# Mutating a minibinder against Rhizobium ClpS

Target, the ATP-dependent Clp protease adapter protein ClpS from Rhizobium: MSENTTVKPTTKAKPKLERPKLYKVILLNDDYTPREFVTIVLKSVFRMSAEAGHRVMMTAHRMGLAVVVVCAKDIAETKAKEAVDLAKEAGFPLMFITEPEE

Starting design, a 73-residue minibinder: FREMPKEEGEGEGEEKRYKEITIMTRALLKFVRKNGYSEEIAEEFVEDLLEYFPDEKSRRLIEEVAREFEEEQ

Backbone model:
């Protein structure tokens, strides 16, 4: 003799359009890292051509930062860490960060 | 970012340039080993270095450093 008419909706009708968010890898300027080392990292870790790497390096040098690549979150974080780790091996404070692309 | 010391110039600047090339070469090779990259990829990384330092003295230094690094295990 117990009536329980409470039934919670288990599904929402709202359609979801989910796209994976892309992330920028951003190179930050500093006053201590040699320009040549920056371009070597861009070529080795990010597989840039020498020309493209030079342009990205000079953009960061002149503007304070530059976008290196836009890719999936896990890839961006992995590549940024690899680049920072290579710089640490050389004793330079070179920094790459990631942030969402809007 | 700063420029590396020039290949030509005062002896102090030249010595610093070659010290930095040595440091970069060892860092790259250590990074390659630590990440377990294939020999083919390791060779590509060394070629990247040689492309940026094409003068004969730098090339000999890079090759010598690479040989020494390999012998160290």
């Amino acid at each position: 003799m117990s009536e329980n008419t409470t039934v919670k909706p288990t599904t929402k009708a709202k359609p979801k359009l989910e796209r994976p968010k892309l992330y920028k890898v951003i190179l930050l300027n500093d006053d201590y890292t040699p320009r040549e080392f920056v371009t070597i990292v861009l070529k080795s870790v990010f597989r840039m051509s020498a020309e493209a790497g030079h342009r990205v390096m000079m953009t960061a040098h002149r503007m304070g930062l530059a976008v290196v690549v836009v890719c999936a979150k896990d890839i961006a974080e992995t590549k940024a860490k690899e680049a920072v780790d290579l710089a640490k091996e050389a004793g330079f404070p070179l920094m790459f960060i990631t942030e969402p692309e809007e | 970012f700063r420029e590396m010391p020039k290949e030509e110039g005062e002896g102090e600047g030249e010595e610093k340039r070659y010290k930095e090339i040595t440091i970069m070469t060892r860092a790259l090779l250590k990074f390659v080993r630590k990440n377990g990259y294939s020999e083919e990829i390791a060779e590509e990384f060394v070629e990247d270095l040689l492309e940026y330092f094409p003068d004969e003295k730098s090339r000999r230094l890079i090759e010598e450093v690479a040989r020494e690094f390999e012998e160290e295990q």

The site had two adjoining parts. The binder's N-terminal loop placed F1 in a pocket formed by target residues including L27, N29, D30, V38, M57 and H61, with backbone hydrogen bonds around its entrance. The binder's first two helices lay across the target helices bearing F37, I40, K43 and S44 on one side and E82, L86, E89 and A90 on the other.

All structures and binding changes described here came from a computer model, and none was measured. Each round mutated the current lead, initially the starting design, and was compared with it.

## Round 1: F31Y

Binder F31, in the first helix, rested against target E82 and L86. Replacing it with tyrosine gave a predicted gain in binding, and the variant became the current lead.

Y31 kept both contacts, reached target S44 and V45, and hydrogen-bonded to E82. The added hydroxyl probably suited a spot where a hydrophobic patch met a carboxylate. Nearby, binder L28 shifted from target L86 to I40, while the hydrogen bond from binder D48 to target S44 and the salt bridge from binder E51 to target K43 were lost.

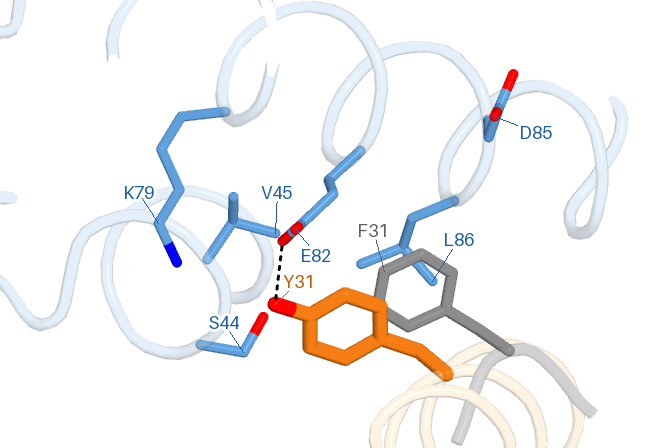
F31Y near target S44, V45, E82 and L86, with the old side chain in gray, the new one in orange and target residues in blue. The close-ups each come from a single predicted structure, whose polar contacts are dashed; the description keeps to bonds found in a majority of the models.

## Round 2: M24I and Y52L

Binder M24, in the first helix, touched target P34, F37 and F92, and binder Y52, in the second, touched target T39, I40 and K43. Mutating them to isoleucine and leucine produced a predicted gain, and both were carried into the current lead.

I24 retained target F37 and F92, while L52 lay against target E36 and I40. Compact, branched side chains may have fitted this largely hydrophobic surface more neatly, but neither mutation was tested alone, so the credit belonged to the pair.

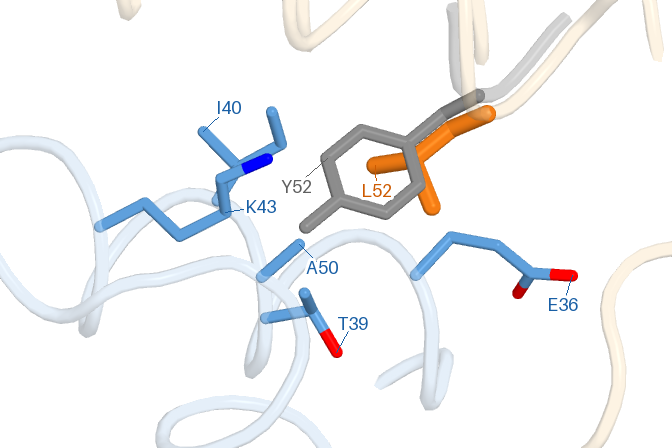
Y52L beside target E36, T39, I40 and K43.

## Round 3: F1L

Binder F1 filled the pocket, touching target L27, L28, N29, D30, R35, V38, M57, A60, H61 and L94. With leucine in its place, predicted binding was essentially unchanged, and the current lead stayed.

L1 kept the backbone hydrogen bonds to target N29, D30 and H61 and still touched R35, V38, M57 and H61, but no longer reached L27, L28, A60 or L94. Those bonds and a partial hydrophobic filling apparently sufficed in the model.

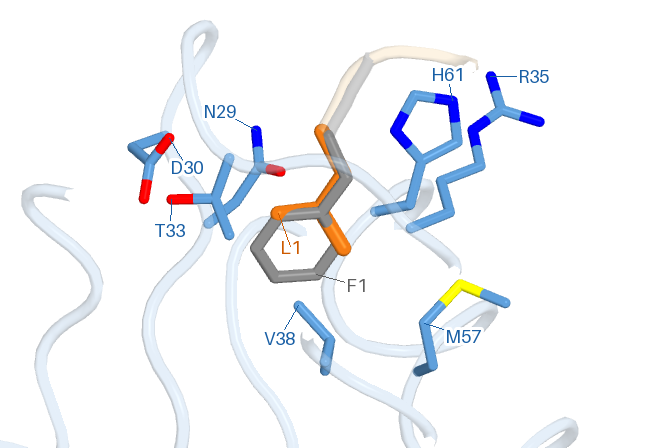
F1L among target N29, D30, V38, M57 and H61.

## Round 4: F1L and L61I

Leucine again replaced the pocket-filling F1, now with isoleucine at binder L61, a third-helix residue without lasting target contact. The pair brought neither a predicted gain nor a loss and was set aside.

L1 sat as before, and I61 remained off the interface. A backbone hydrogen bond appeared between binder M4 and target E36, with no evident benefit.

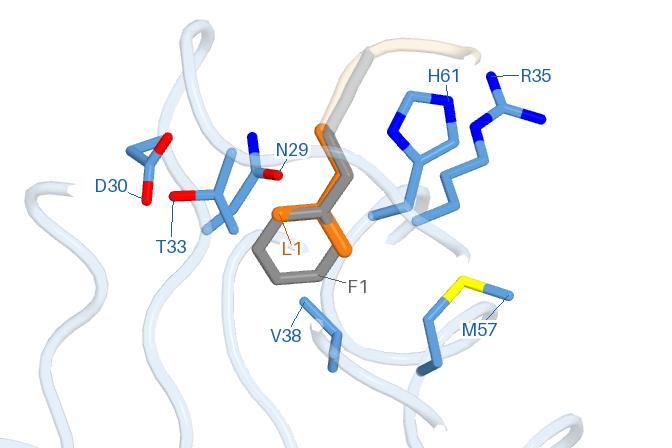
F1L with target N29, D30, R35, V38 and H61.

## Round 5: N35E and I41E

Binder N35 grazed target E82, and binder I41 grazed target R47. Turning both into glutamate left predicted binding level with the current lead, which was retained.

E35 placed a negative charge near target E82. E41 only brushed target R47, and the salt bridge from binder E44 to that arginine disappeared. Both changes looked unfavorable, but may have been too peripheral to matter.

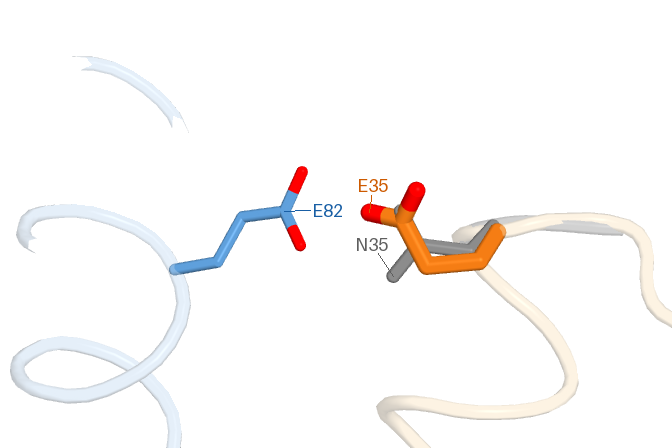
N35E next to target E82.

## Round 6: L61I

Binder L61, which lay away from the target, was changed to isoleucine alone. The prediction held steady, and the mutation was not kept. I61 made no lasting contact either, so the swap between similar side chains probably left the binding face undisturbed.

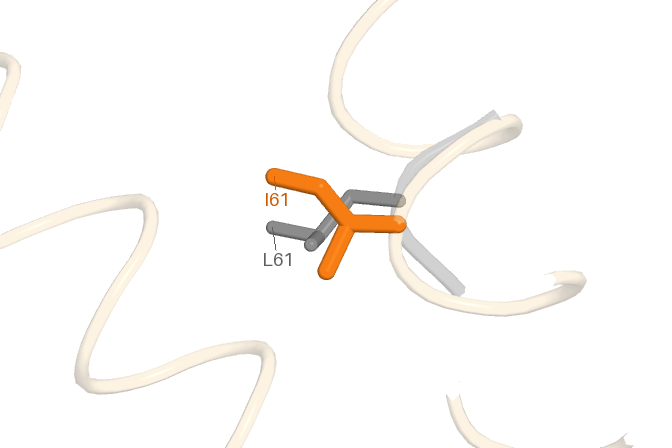
L61I, with no target residue near enough to be drawn.

## Round 7: I23R and E56R

Arginine replaced both binder I23, which touched target A90, and binder E56, which lay off the interface in the third helix. No predicted gain or loss followed, and neither was adopted.

R23 still touched target A90, plausibly through its aliphatic stem, while R56 found no partner. Binder E20 settled against target F92, and binder E3 lost its packing against target R35.

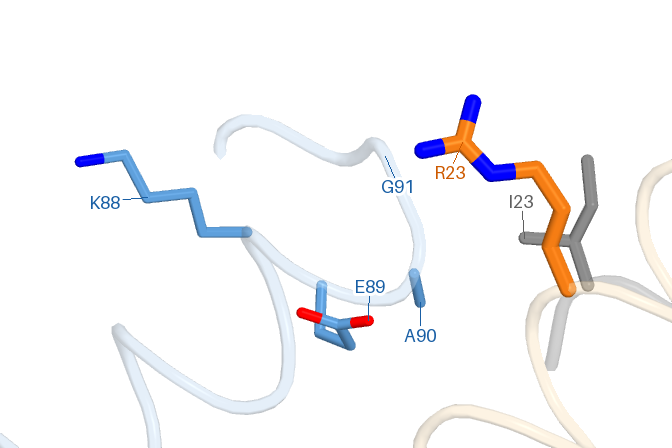
I23R beside target K88, E89, A90 and G91.

## Round 8: F1L and R17Y

The pocket residue F1 became leucine, and binder R17, a first-helix residue clear of the target, became tyrosine. The variant was predicted to bind about as well as the current lead and did not replace it.

L1 again kept the backbone hydrogen bonds with a smaller footprint. Y17 did not engage the target, so its ring presumably had nothing to add.

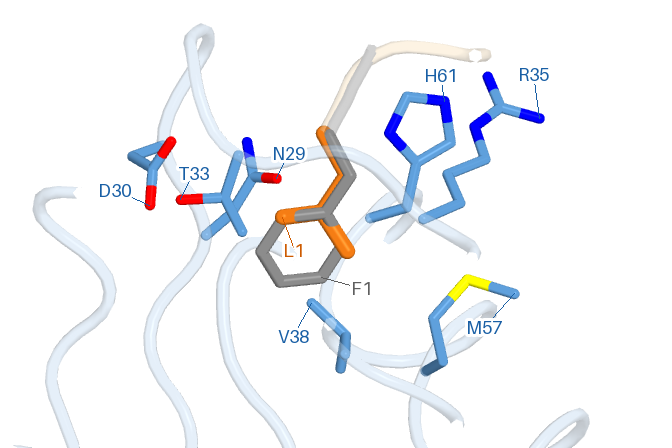
F1L surrounded by target D30, T33, V38, M57 and H61.

## Round 9: E20D

Binder E20 lay at the fringe of target P34 and F92. Shortening it to aspartate made no appreciable difference to predicted binding, so glutamate stayed. D20 only skimmed P34, suggesting that the faint contact with F92 had contributed little.

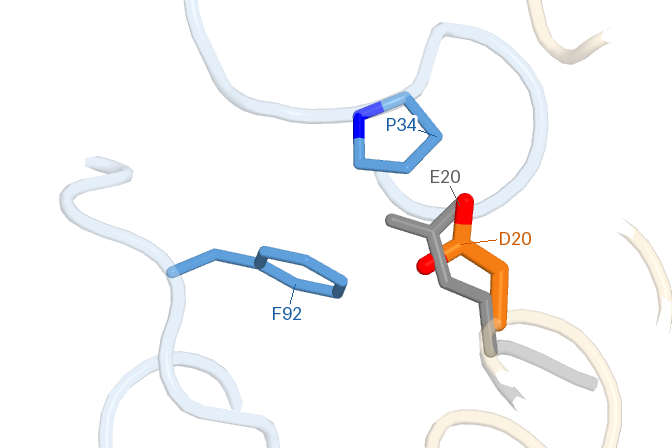
E20D near target P34 and F92.

## Round 10: N35E

Binder N35, in marginal contact with target E82, was mutated to glutamate on its own. The predicted effect was neutral, and the current lead stood. The like charges were again close together, but water may have softened their repulsion at this edge of the site.

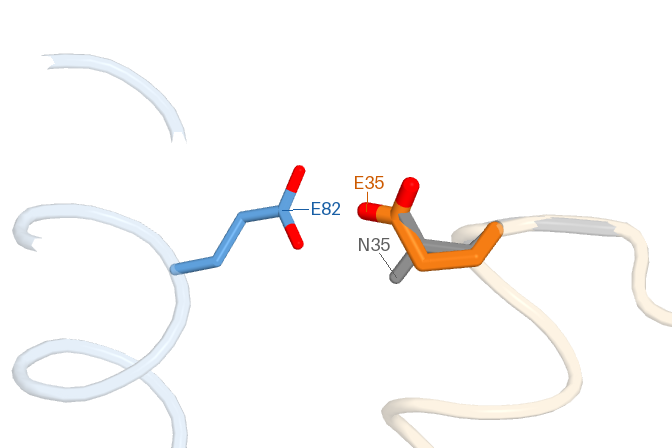
N35E and target E82.

## Round 11: I41E

Binder I41, in the second helix and just within reach of target R47, became glutamate. Predicted binding hardly moved, and the mutation was dropped. E41 made no persistent target contact, so placing an opposite charge near the arginine had not been enough to form a salt bridge.

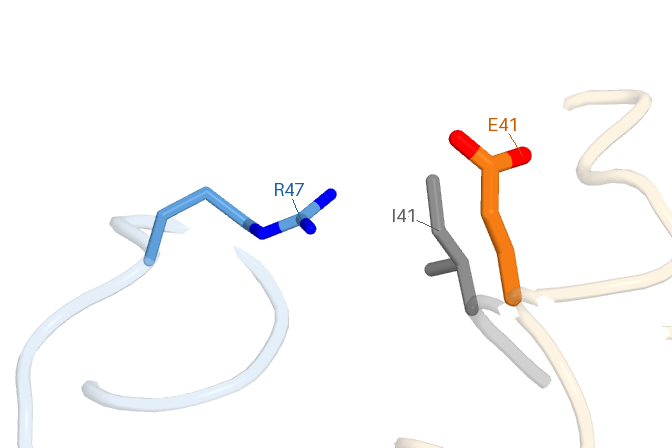
I41E and target R47.

## Round 12: R17Y

Binder R17, which had no stable target contact, was replaced by tyrosine alone. This gave no predicted change and was not carried forward. Y17 also stayed clear of the target, consistent with a position outside the binding face.

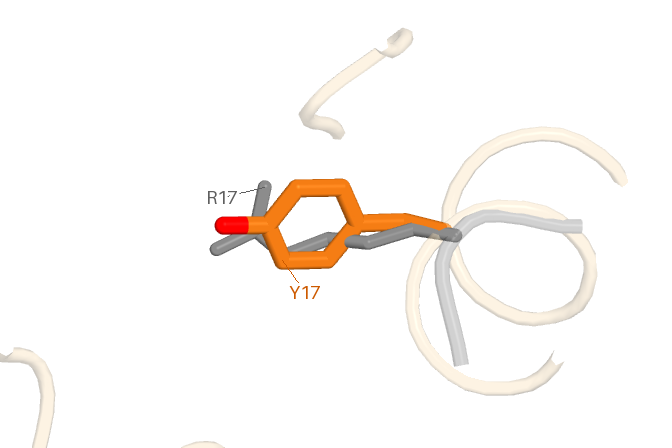
R17Y, with no target residue within drawing range.

## Round 13: Y37F

Binder Y37, in the loop after the first helix, lightly touched target S44 and K79. Removing its hydroxyl left the prediction flat, and tyrosine was retained. F37 in the binder lost even those faint contacts, which had therefore probably carried little weight.

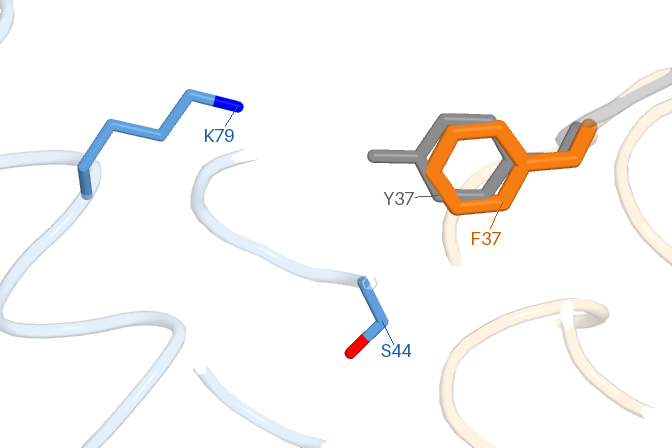
Y37F near target S44 and K79.

## Round 14: F1L and E70R

Leucine at the pocket position F1 was combined with arginine at binder E70, a third-helix residue apart from the target. Predicted binding matched that of the current lead, which remained in place.

L1 repeated its earlier contacts, and the backbone hydrogen bond from binder M4 to target E36 reappeared. R70 reached nothing on the target, which likely explained why the charge reversal was tolerated.

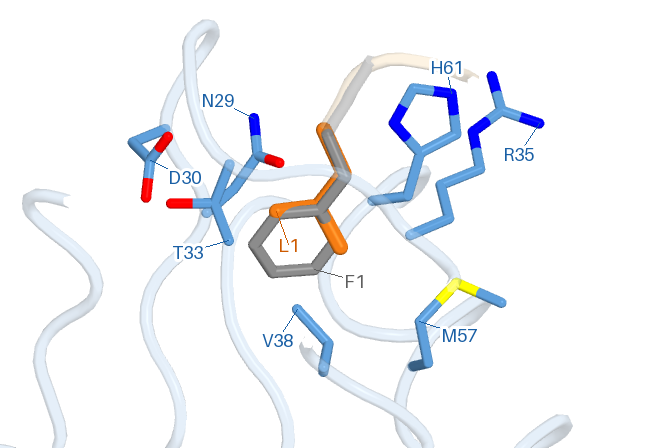
F1L with target N29, R35, V38, M57 and H61.

## Round 15: E3I and L49I

Binder E3 leaned on target R35, and binder L49 on target I40. Isoleucine at both positions yielded no clear predicted gain or loss, and neither was kept.

Each new side chain preserved its predecessor's contact. Position 3 thus seemed not to need a negative charge, and position 49 accepted either branched hydrophobic residue.

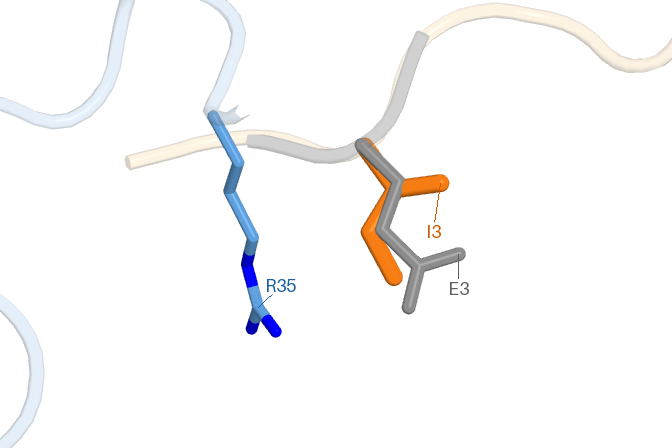
E3I against target R35.

## Round 16: R2F and M4L

Binder R2 lay along target Y32 and P34, hydrogen-bonding to the backbone of Y32 and, through its own backbone, to T33 and R35. Binder M4 touched target P34 and E36. Substituting phenylalanine and leucine, respectively, caused a predicted loss, and the pair was discarded.

The loop slipped out of register. F2 entered the pocket among target L27, V38, M57 and L94, while binder F1 lost target L27 and N29 and picked up M58. Binder E3 took over the backbone bond to target T33, and L4 had no lasting contact. Competition between adjacent phenylalanines may have disrupted the original hydrogen bonds, although the two mutations were not separated.

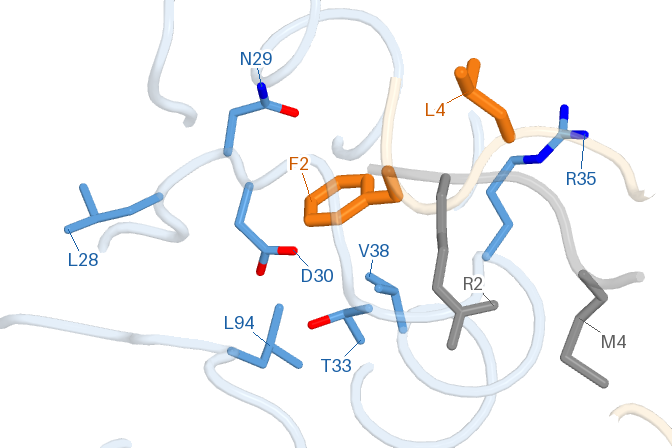
R2F and M4L with target L28, N29, D30, T33, R35, V38 and L94.

## Round 17: M4Y and L28S

Binder M4, against target P34 and E36, became tyrosine, and binder L28, against target I40, became serine. The result was a large predicted loss, so the current lead was kept.

Y4 retained both contacts, but S28 only skirted target I40 and L86. Binder E44 and F45 both lost hold of target R47, while binder E20 gained contact with target F92. A small polar residue may have left a gap in the hydrophobic center and loosened the helices, but a cost from M4Y could not be excluded.

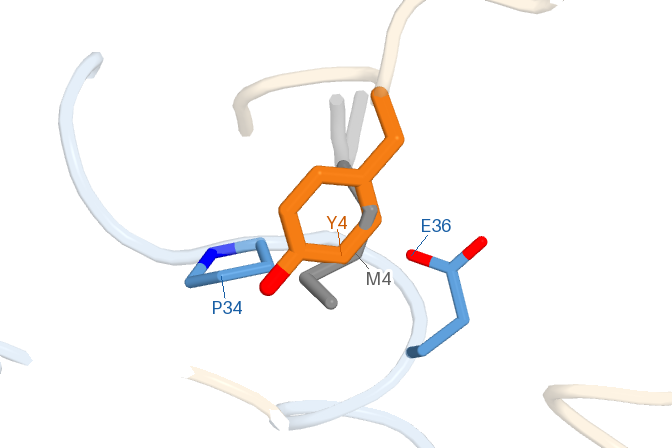
M4Y beside target P34 and E36.

## Round 18: K30Q

Binder K30 lay against target E89 and formed a salt bridge with it. Glutamine was predicted to serve about equally well and was not adopted. Q30 kept the contact without the ion pair, which may have been worth little so close to solvent.

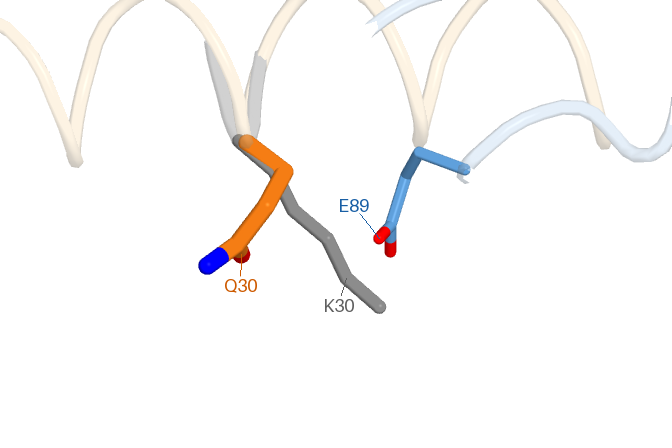
K30Q next to target E89.

## Round 19: L52Q

Binder L52 touched target E36 and I40. Changing it to glutamine left predicted binding comparable, and leucine stayed.

Q52 preserved both contacts, and binder M4 gained a backbone hydrogen bond to target E36. With leucine and glutamine performing alike, fit may have mattered more here than hydrophobicity.

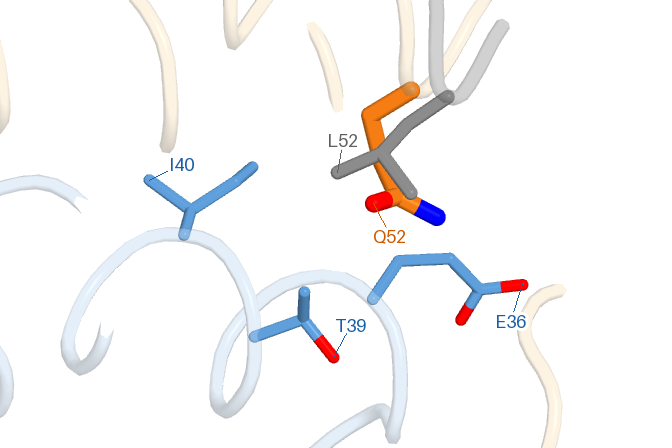
L52Q beside target E36, T39 and I40.

## The final design and what the predictions favored

The best design was the lead from round 2, carrying M24I, F31Y and Y52L. It showed a predicted gain over the start, with a confidently modelled interface.

Final sequence: FREMPKEEGEGEGEEKRYKEITIITRALLKYVRKNGYSEEIAEEFVEDLLELFPDEKSRRLIEEVAREFEEEQ

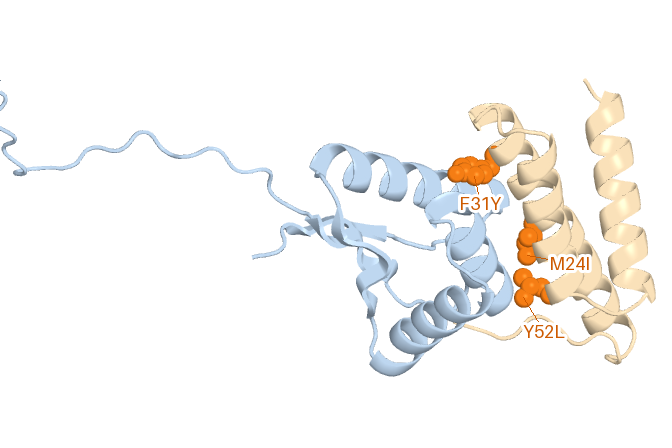
The final complex, with the target in pale blue, the binder in pale orange and side chains that differ from the start as orange spheres.

At the pocket, the predictions favored a hydrophobic first residue, either phenylalanine or leucine, with backbone hydrogen bonds to target N29, D30 and H61. Binder R2 and M4 continued the interface along target Y32 to E36.

On the helices, they favored tyrosine at binder position 31, covering target V45 and L86 and hydrogen-bonding to E82. Isoleucine at binder position 24, against target F37 and F92, was favored jointly with leucine at 52, where glutamine also served. Binder L28 and leucine or isoleucine at 49 covered target I40. Charge changes at the rim and mutations away from the target brought no predicted gain.

The combinations to avoid, according to the model, were a second N-terminal phenylalanine with M4L and, above all, serine at binder position 28 with M4Y. The predictions thus favored keeping the N-terminal loop in register and the surface around target I40 covered by hydrophobic side chains.